Scientist: How does a small protein hold on to a surface crowded with carboxylates, with a few small nonpolar side chains among them, when water already solvates those charges so well? That is the problem at this largely helical site on a DUF3349 domain-containing protein from Mycobacteriaceae.

The target sequence is: MTDHELAVELLTVVFPDGCRVIEGAMAAGEDVAAVIDLVEQAALKSIPLPQNLVDAVAEFADDPAALDPDDIAAIREDLATIAALSGPGRSPIVGPLCSRAVCD

The starting design, a 70-residue minibinder, is: NPSPFSTKAFKLAAKQFRLLRRNIGKMDEEKLKEIIEILEKSAKINPAARDYVEEALKVVKKYLEKKEAQ

In silico complex, binder last:
Amino acid sequence: MTDHELAVELLTVVFPDGCRVIEGAMAAGEDVAAVIDLVEQAALKSIPLPQNLVDAVAEFADDPAALDPDDIAAIREDLATIAALSGPGRSPIVGPLCSRAVCD
Amino acid sequence: NPSPFSTKAFKLAAKQFRLLRRNIGKMDEEKLKEIIEILEKSAKINPAARDYVEEALKVVKKYLEKKEAQ
Repeated sequence: MTDHELAVELLTVVFPDGCRVIEGAMAAGEDVAAVIDLVEQAALKSIPLPQNLVDAVAEFADDPAALDPDDIAAIREDLATIAALSGPGRSPIVGPLCSRAVCD
Repeated sequence: NPSPFSTKAFKLAAKQFRLLRRNIGKMDEEKLKEIIEILEKSAKINPAARDYVEEALKVVKKYLEKKEAQ
């Protein structure tokens, strides 16, 4: 799965109505930055990801040539948060606890 | 494809915006100004980062209006 394909899949799950800033990043060819931001947003918004996307993000984070060490650490922390959402299989009663991204 | 230089500028803008959004309640005005300056410089290098500047300004404006109401 390419970085672009991963960003598209994540965008569909995290922002089904779209997100101007992330779509703009992808249109400019900044798919790596888009993936990082989408994973952060999923964790902040407590949005569970399908296991195939979790696995794809984990593989994405294992490519140190494309990512800074702090990006890798951030992705892994956010993935741990997302994986915890899938463990019990329950959607908690979430408030709008997420800091809204640039896309309200 | 964007150049490595432009991509670095874009990633910096994205990181600064995420920092701003997560921590705005803990930041003083000087830190907020510094973040906006970094975002503006990044947008001059990579125009795709302009969207982050626009959204960051909205977040700061909303926060400052709230703070003044206190």

Colleague: The binder faces the site mainly with helices 1 and 3, and each mutant is compared with the working design, meaning the best one so far. All structures and outcomes here are computed, and none has been confirmed by experiment.

Scientist: Take F10D. In helix 1, the binder's F10 rests against target A25, E30 and A33. Is the mutation tolerated without loss of predicted affinity?

Colleague: No, predicted affinity is lost, so F10 stays. The mutant has no reliable placement on the target. Aspartate removes the ring and would put a negative charge beside target E30, and both changes probably count against it.

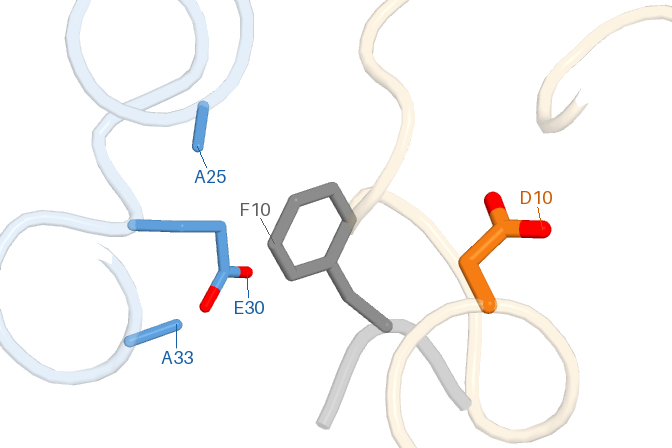
F10D is shown with the old side chain in gray, the new one in orange, and target A25, E30 and A33 in blue. Throughout, dashed lines are the polar contacts of just the one model drawn; only those that persist from model to model count as bonds in the text.

Scientist: The binder's V59, in helix 3, has no lasting contact with the target. Suppose I say V59L would impair recognition. True?

Colleague: Not true; recognition is predicted to improve, and V59L enters the working design. L59 makes no lasting contact either, but binder R21 now lies against target Q41, while binder R22 stops packing against target E40. The larger side chain may adjust how the binder's helices sit together.

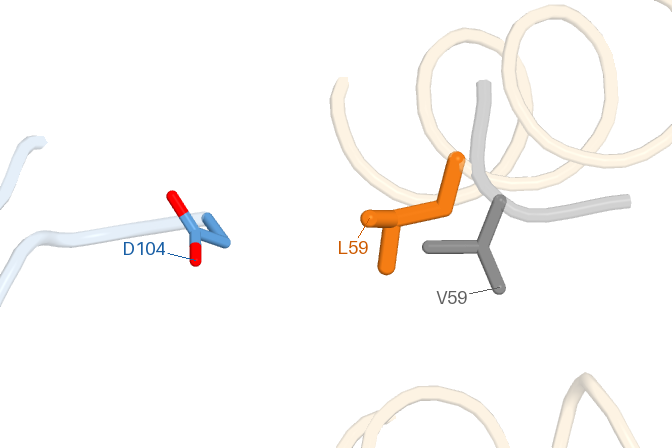
V59L is shown with target D104.

Scientist: Back to binder F10, with its ring on target A25, E30 and A33. Assuming the F10I mutant were built, would it beat the working design at binding?

Colleague: Probably not; it is predicted to fall far short, and no trustworthy complex emerges. Isoleucine is still nonpolar, so that property alone seems insufficient. Its short, branched shape probably cannot cover the target alanines as a flat ring does.

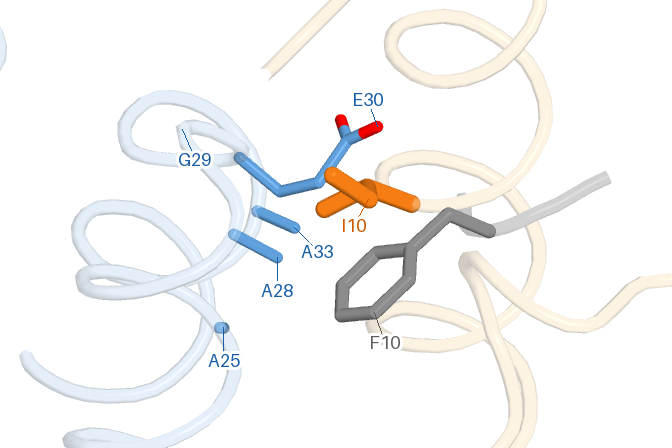
F10I is overlaid on the earlier design's pose, near target A25, E30 and A33.

Scientist: In the working design, F17 of helix 1 only grazes target V21. Would F17R make the binder better?

Colleague: Probably not; it looks far worse, with no dependable binding arrangement. A positive charge might seem to suit an acidic target, but here it replaces a ring beside a valine. That ring may also support the binder's own packing.

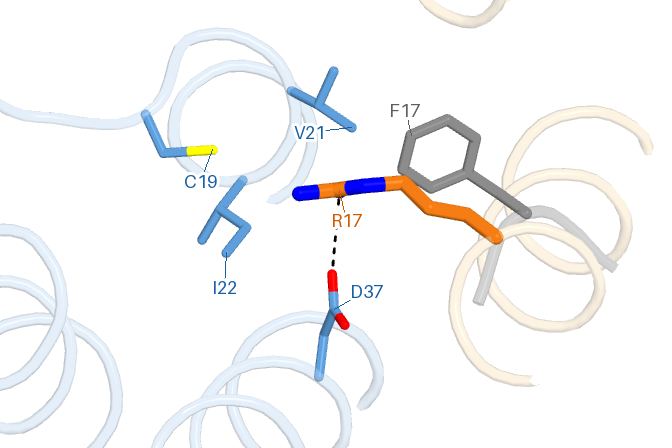
F17R is shown with target C19, V21, I22 and D37.

Scientist: The binder's T7, in helix 1, touches target E30 and hydrogen bonds to it. Is T7R tolerated without loss of predicted affinity?

Colleague: Yes, and predicted affinity even improves, so T7R joins V59L in the working design. R7 forms a salt bridge with target E30, and binder R22 regains its packing against target E40. The likely benefit is that a long, positive side chain complements the carboxylate better than a neutral hydroxyl.

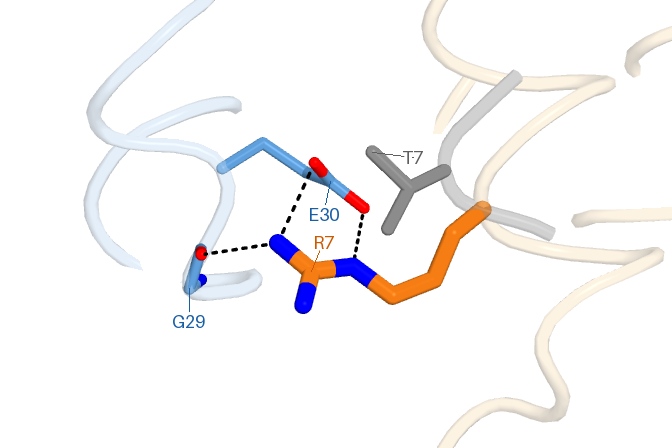
T7R is shown with target G29 and E30.

Scientist: Binder F17 still just brushes target V21. My claim is that F17I would impair recognition. True?

Colleague: True, predicted recognition is severely impaired. I17 has no persistent target contact, and packing is lost between binder R18 and target D37, binder R21 and target Q41, and binder E55 and target V21. Since arginine also fares badly here, the ring may be bracing the surrounding interface.

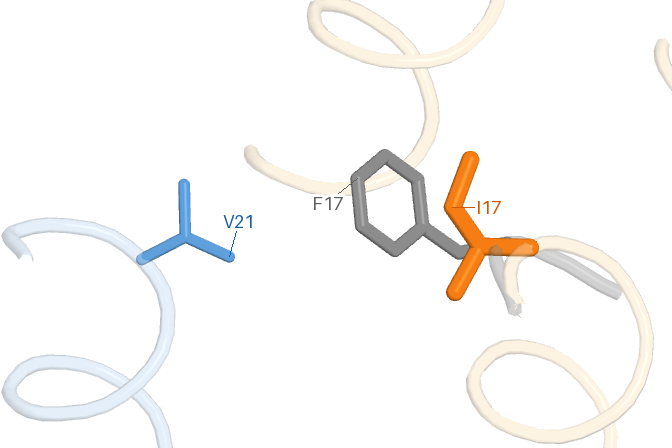
F17I is shown with target V21.

Scientist: In helix 1, binder R22 lies against target E40 and L44 and forms salt bridges with target E40 and D78. If R22Y were built, would it outdo the working design?

Colleague: Probably not; it is expected to fall well short. Its position on the target is uncertain. Tyrosine offers bulk but no positive charge, which suggests that pairing with the carboxylates matters here, although the ring may also fit poorly.

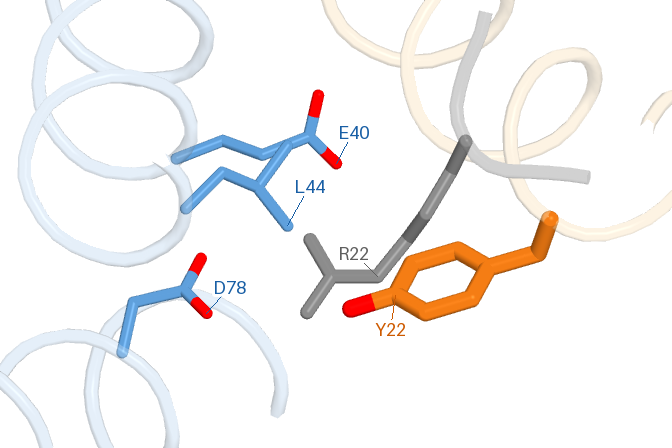
R22Y is overlaid on the earlier design's pose, near target E40, L44 and D78.

Scientist: Next door, binder R21 forms salt bridges with target D37 and E40 and leans on target Q41. Would R21Q make the binder better?

Colleague: Probably not; it looks much worse, and no convincing complex is predicted. Glutamine can donate hydrogen bonds, but it is shorter and neutral, so it is probably a poor substitute between acidic side chains.

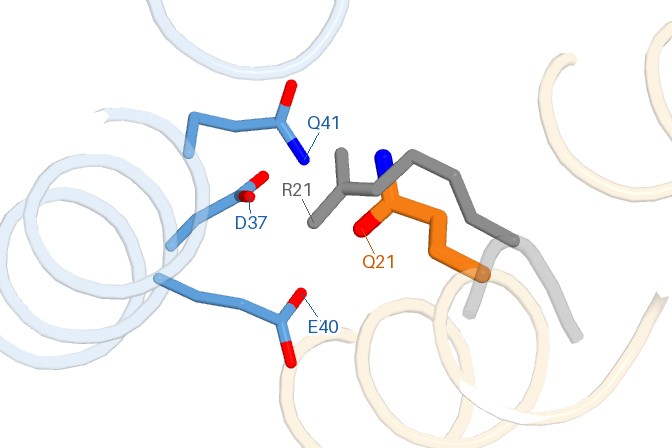
R21Q is overlaid on the earlier design's pose, near target D37, E40 and Q41.

Scientist: The binder has its own E40, in helix 2, with no stable target contact. Is E40K tolerated without loss of predicted affinity?

Colleague: Yes, and computed affinity even rises, so E40K is carried forward with T7R and V59L. K40 also makes no stable contact, and binder R22 loses its salt bridge to target D78. The contacts don't explain the gain. A more positive binder may simply suit this acidic target.

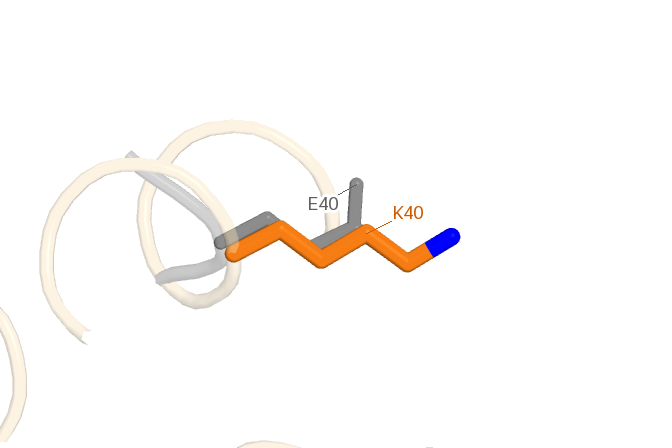
The binder's E40K is shown, with no target residue close enough to draw.

Scientist: Binder S6, in helix 1, has no regular partner on the target. Suppose I say S6A would impair recognition. True?

Colleague: Not true; predicted recognition stays about level, and the working design keeps S6. Alanine finds no partner either, so the hydroxyl appears to matter little.

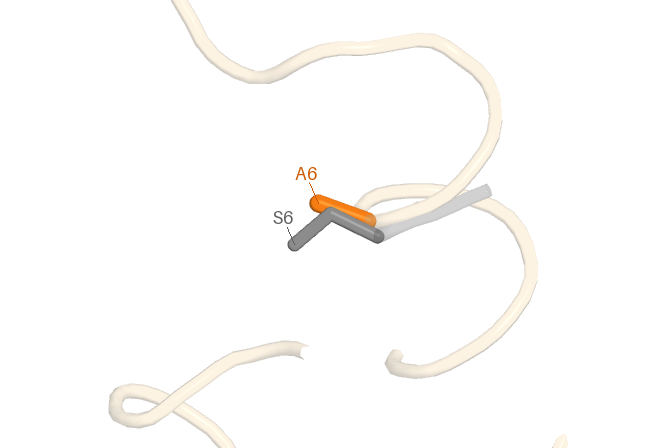
S6A is shown, with no target residue close enough to draw.

Scientist: Binder S42, in helix 2, also lacks a consistent target contact. Assuming S42A were built, would it beat the working design?

Colleague: Probably not; they are predicted to be about even, so S42 stays. A42 gains no contact, and exchanging small side chains away from the interface probably disturbs little.

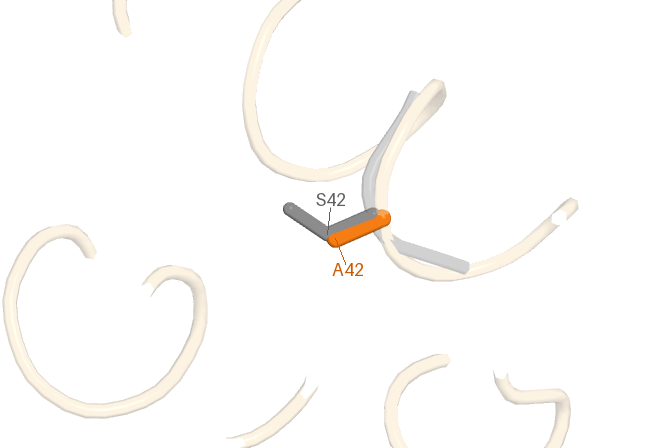
S42A is shown, with no target residue within drawing range.

Scientist: Consider F10Y, at the binder ring that covers target A25, E30 and A33. Would it make the binder better?

Colleague: Probably not; it looks far worse. Y10 still lies against target A25 and E30 and adds a hydrogen bond to the A25 backbone, but it loses target A33. Accommodating the hydroxyl may shift the ring, and the new bond may not repay the cost of stripping away water.

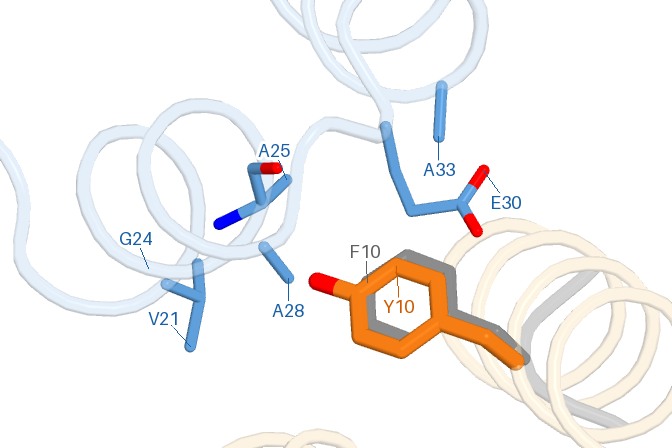
F10Y is shown with target residues including A25, E30 and A33.

Scientist: F10N replaces that same ring on target A25, E30 and A33 with an amide. Is it tolerated without loss of predicted affinity?

Colleague: No, predicted affinity drops steeply, and the mutant cannot be placed reliably. Asparagine is uncharged, so charge repulsion cannot be the whole story at this position. Aspartate, isoleucine, tyrosine and asparagine together suggest that this patch prefers a flat, wholly nonpolar ring.

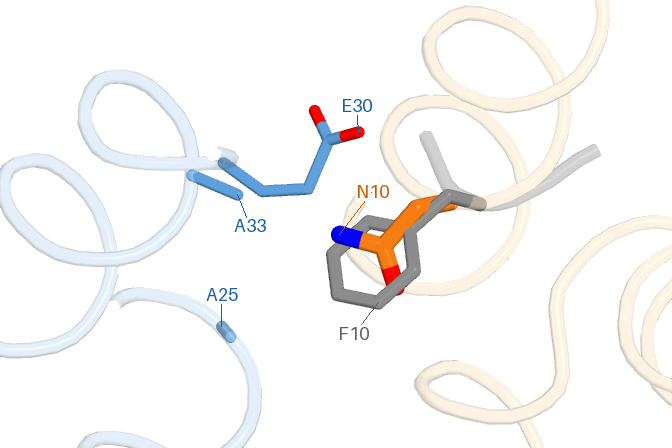
F10N is shown with target A25, E30 and A33.

Scientist: Binder R21 pairs with target D37 and E40 and touches target Q41. I propose that R21L would impair recognition. True?

Colleague: True, recognition is predicted to suffer badly, with no well-defined complex. Leucine offers nonpolar bulk where glutamine offers polarity, and neither will do. The position probably needs arginine's positive charge and reach.

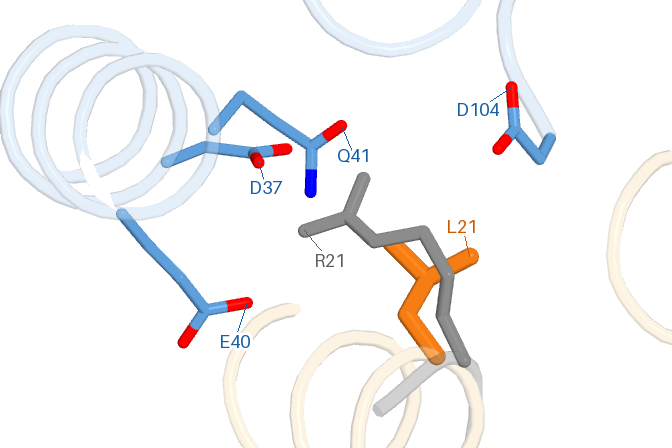
R21L is overlaid on the earlier design's pose, near target D37, E40, Q41 and D104.

Scientist: Binder L39, in helix 2, makes no sustained contact with the target. If L39M were built, would it bind better than the working design?

Colleague: Probably not; it is predicted to fall far behind. M39 has no sustained contact either, but binder F17 loses its touch on target V21. The effect seems indirect: the more flexible methionine may unsettle internal packing that positions helix 1.

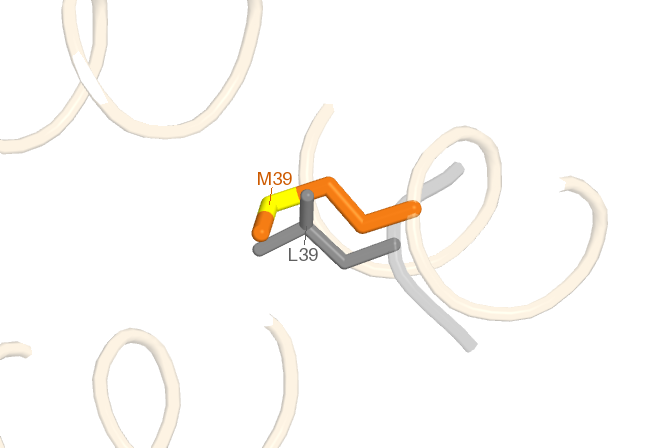
L39M is shown, with no target residue near enough to draw.

Scientist: In helix 3, binder E55 sits against target V21. Would E55L make the binder better?

Colleague: Probably not; it looks much worse. L55 keeps target V21 and adds target V102. However, binder K15 loses its salt bridge to target D70, and binder F17 and R18 lose their packing against target V21 and D37, respectively. The local gain may come at the price of shifting helix 1 on the target.

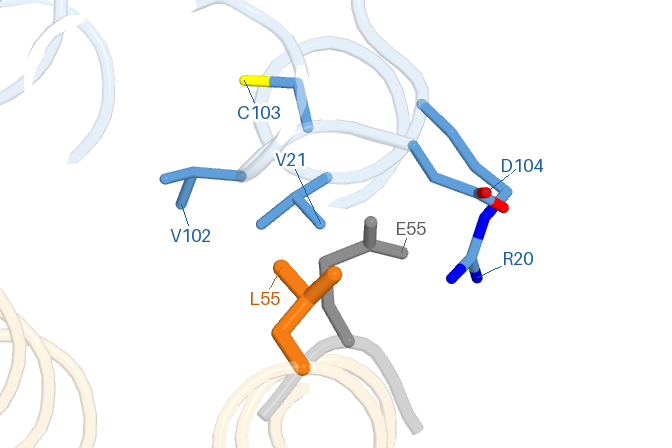
E55L is shown with target residues including R20, V21 and V102.

Scientist: Its neighbor, binder E54, forms a salt bridge with target R20. Is E54D tolerated without loss of predicted affinity?

Colleague: Yes, it is tolerated with predicted affinity about unchanged, and the working design keeps E54. D54 makes the same salt bridge, probably because the flexible target arginine can meet a shorter acid.

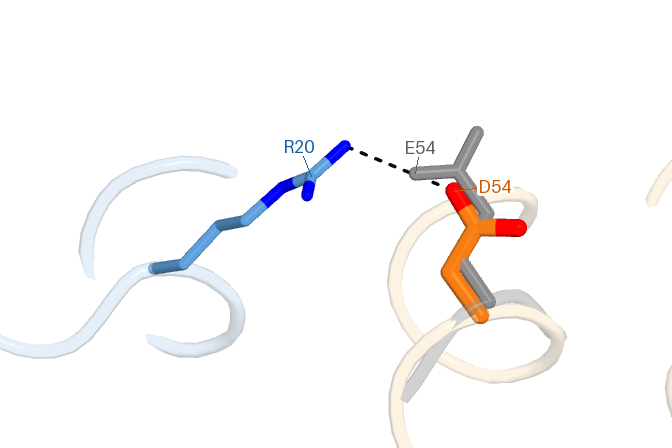
E54D is shown with target R20.

Scientist: Which design comes out best overall?

Colleague: The one carrying T7R, E40K and V59L. It is predicted to bind far better than the start, and its interface is modelled with confidence.

Its sequence is: NPSPFSRKAFKLAAKQFRLLRRNIGKMDEEKLKEIIEILKKSAKINPAARDYVEEALKLVKKYLEKKEAQ

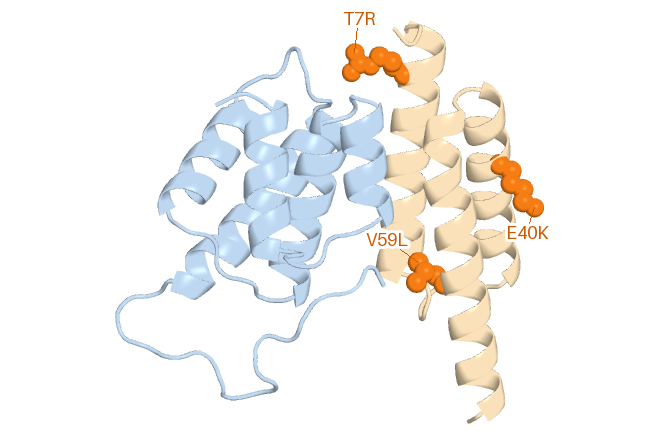
The whole final complex is shown with the target in pale blue, the binder in pale orange, and the T7R, E40K and V59L side chains as orange spheres.

Scientist: So what does this target want from a binder?

Colleague: The predictions favor long, positive side chains along helix 1. Binder R7 pairs with target E30, binder R21 with target D37 and E40, and binder R22 with target E40. Binder K11, K15 and R18 reach the target's acidic cluster of D68, D70 and D71, though no mutant tests them.

Among those charges, they favor phenylalanine at binder position 10, over target A25, E30 and A33, and at position 17, beside target V21. On helix 3, binder D51, Y52 and E55 lie against that valine, while binder D51 and an acid of either length at position 54 pair with target R20. Away from direct contact, the preferred binder residues are leucine at 39 and 59 and lysine at 40.

The predictions argue against neutralizing binder R21 or R22, replacing the phenylalanine at 10 or 17, or putting leucine at 55. An added contact is worth judging by what happens to the rest of the interface.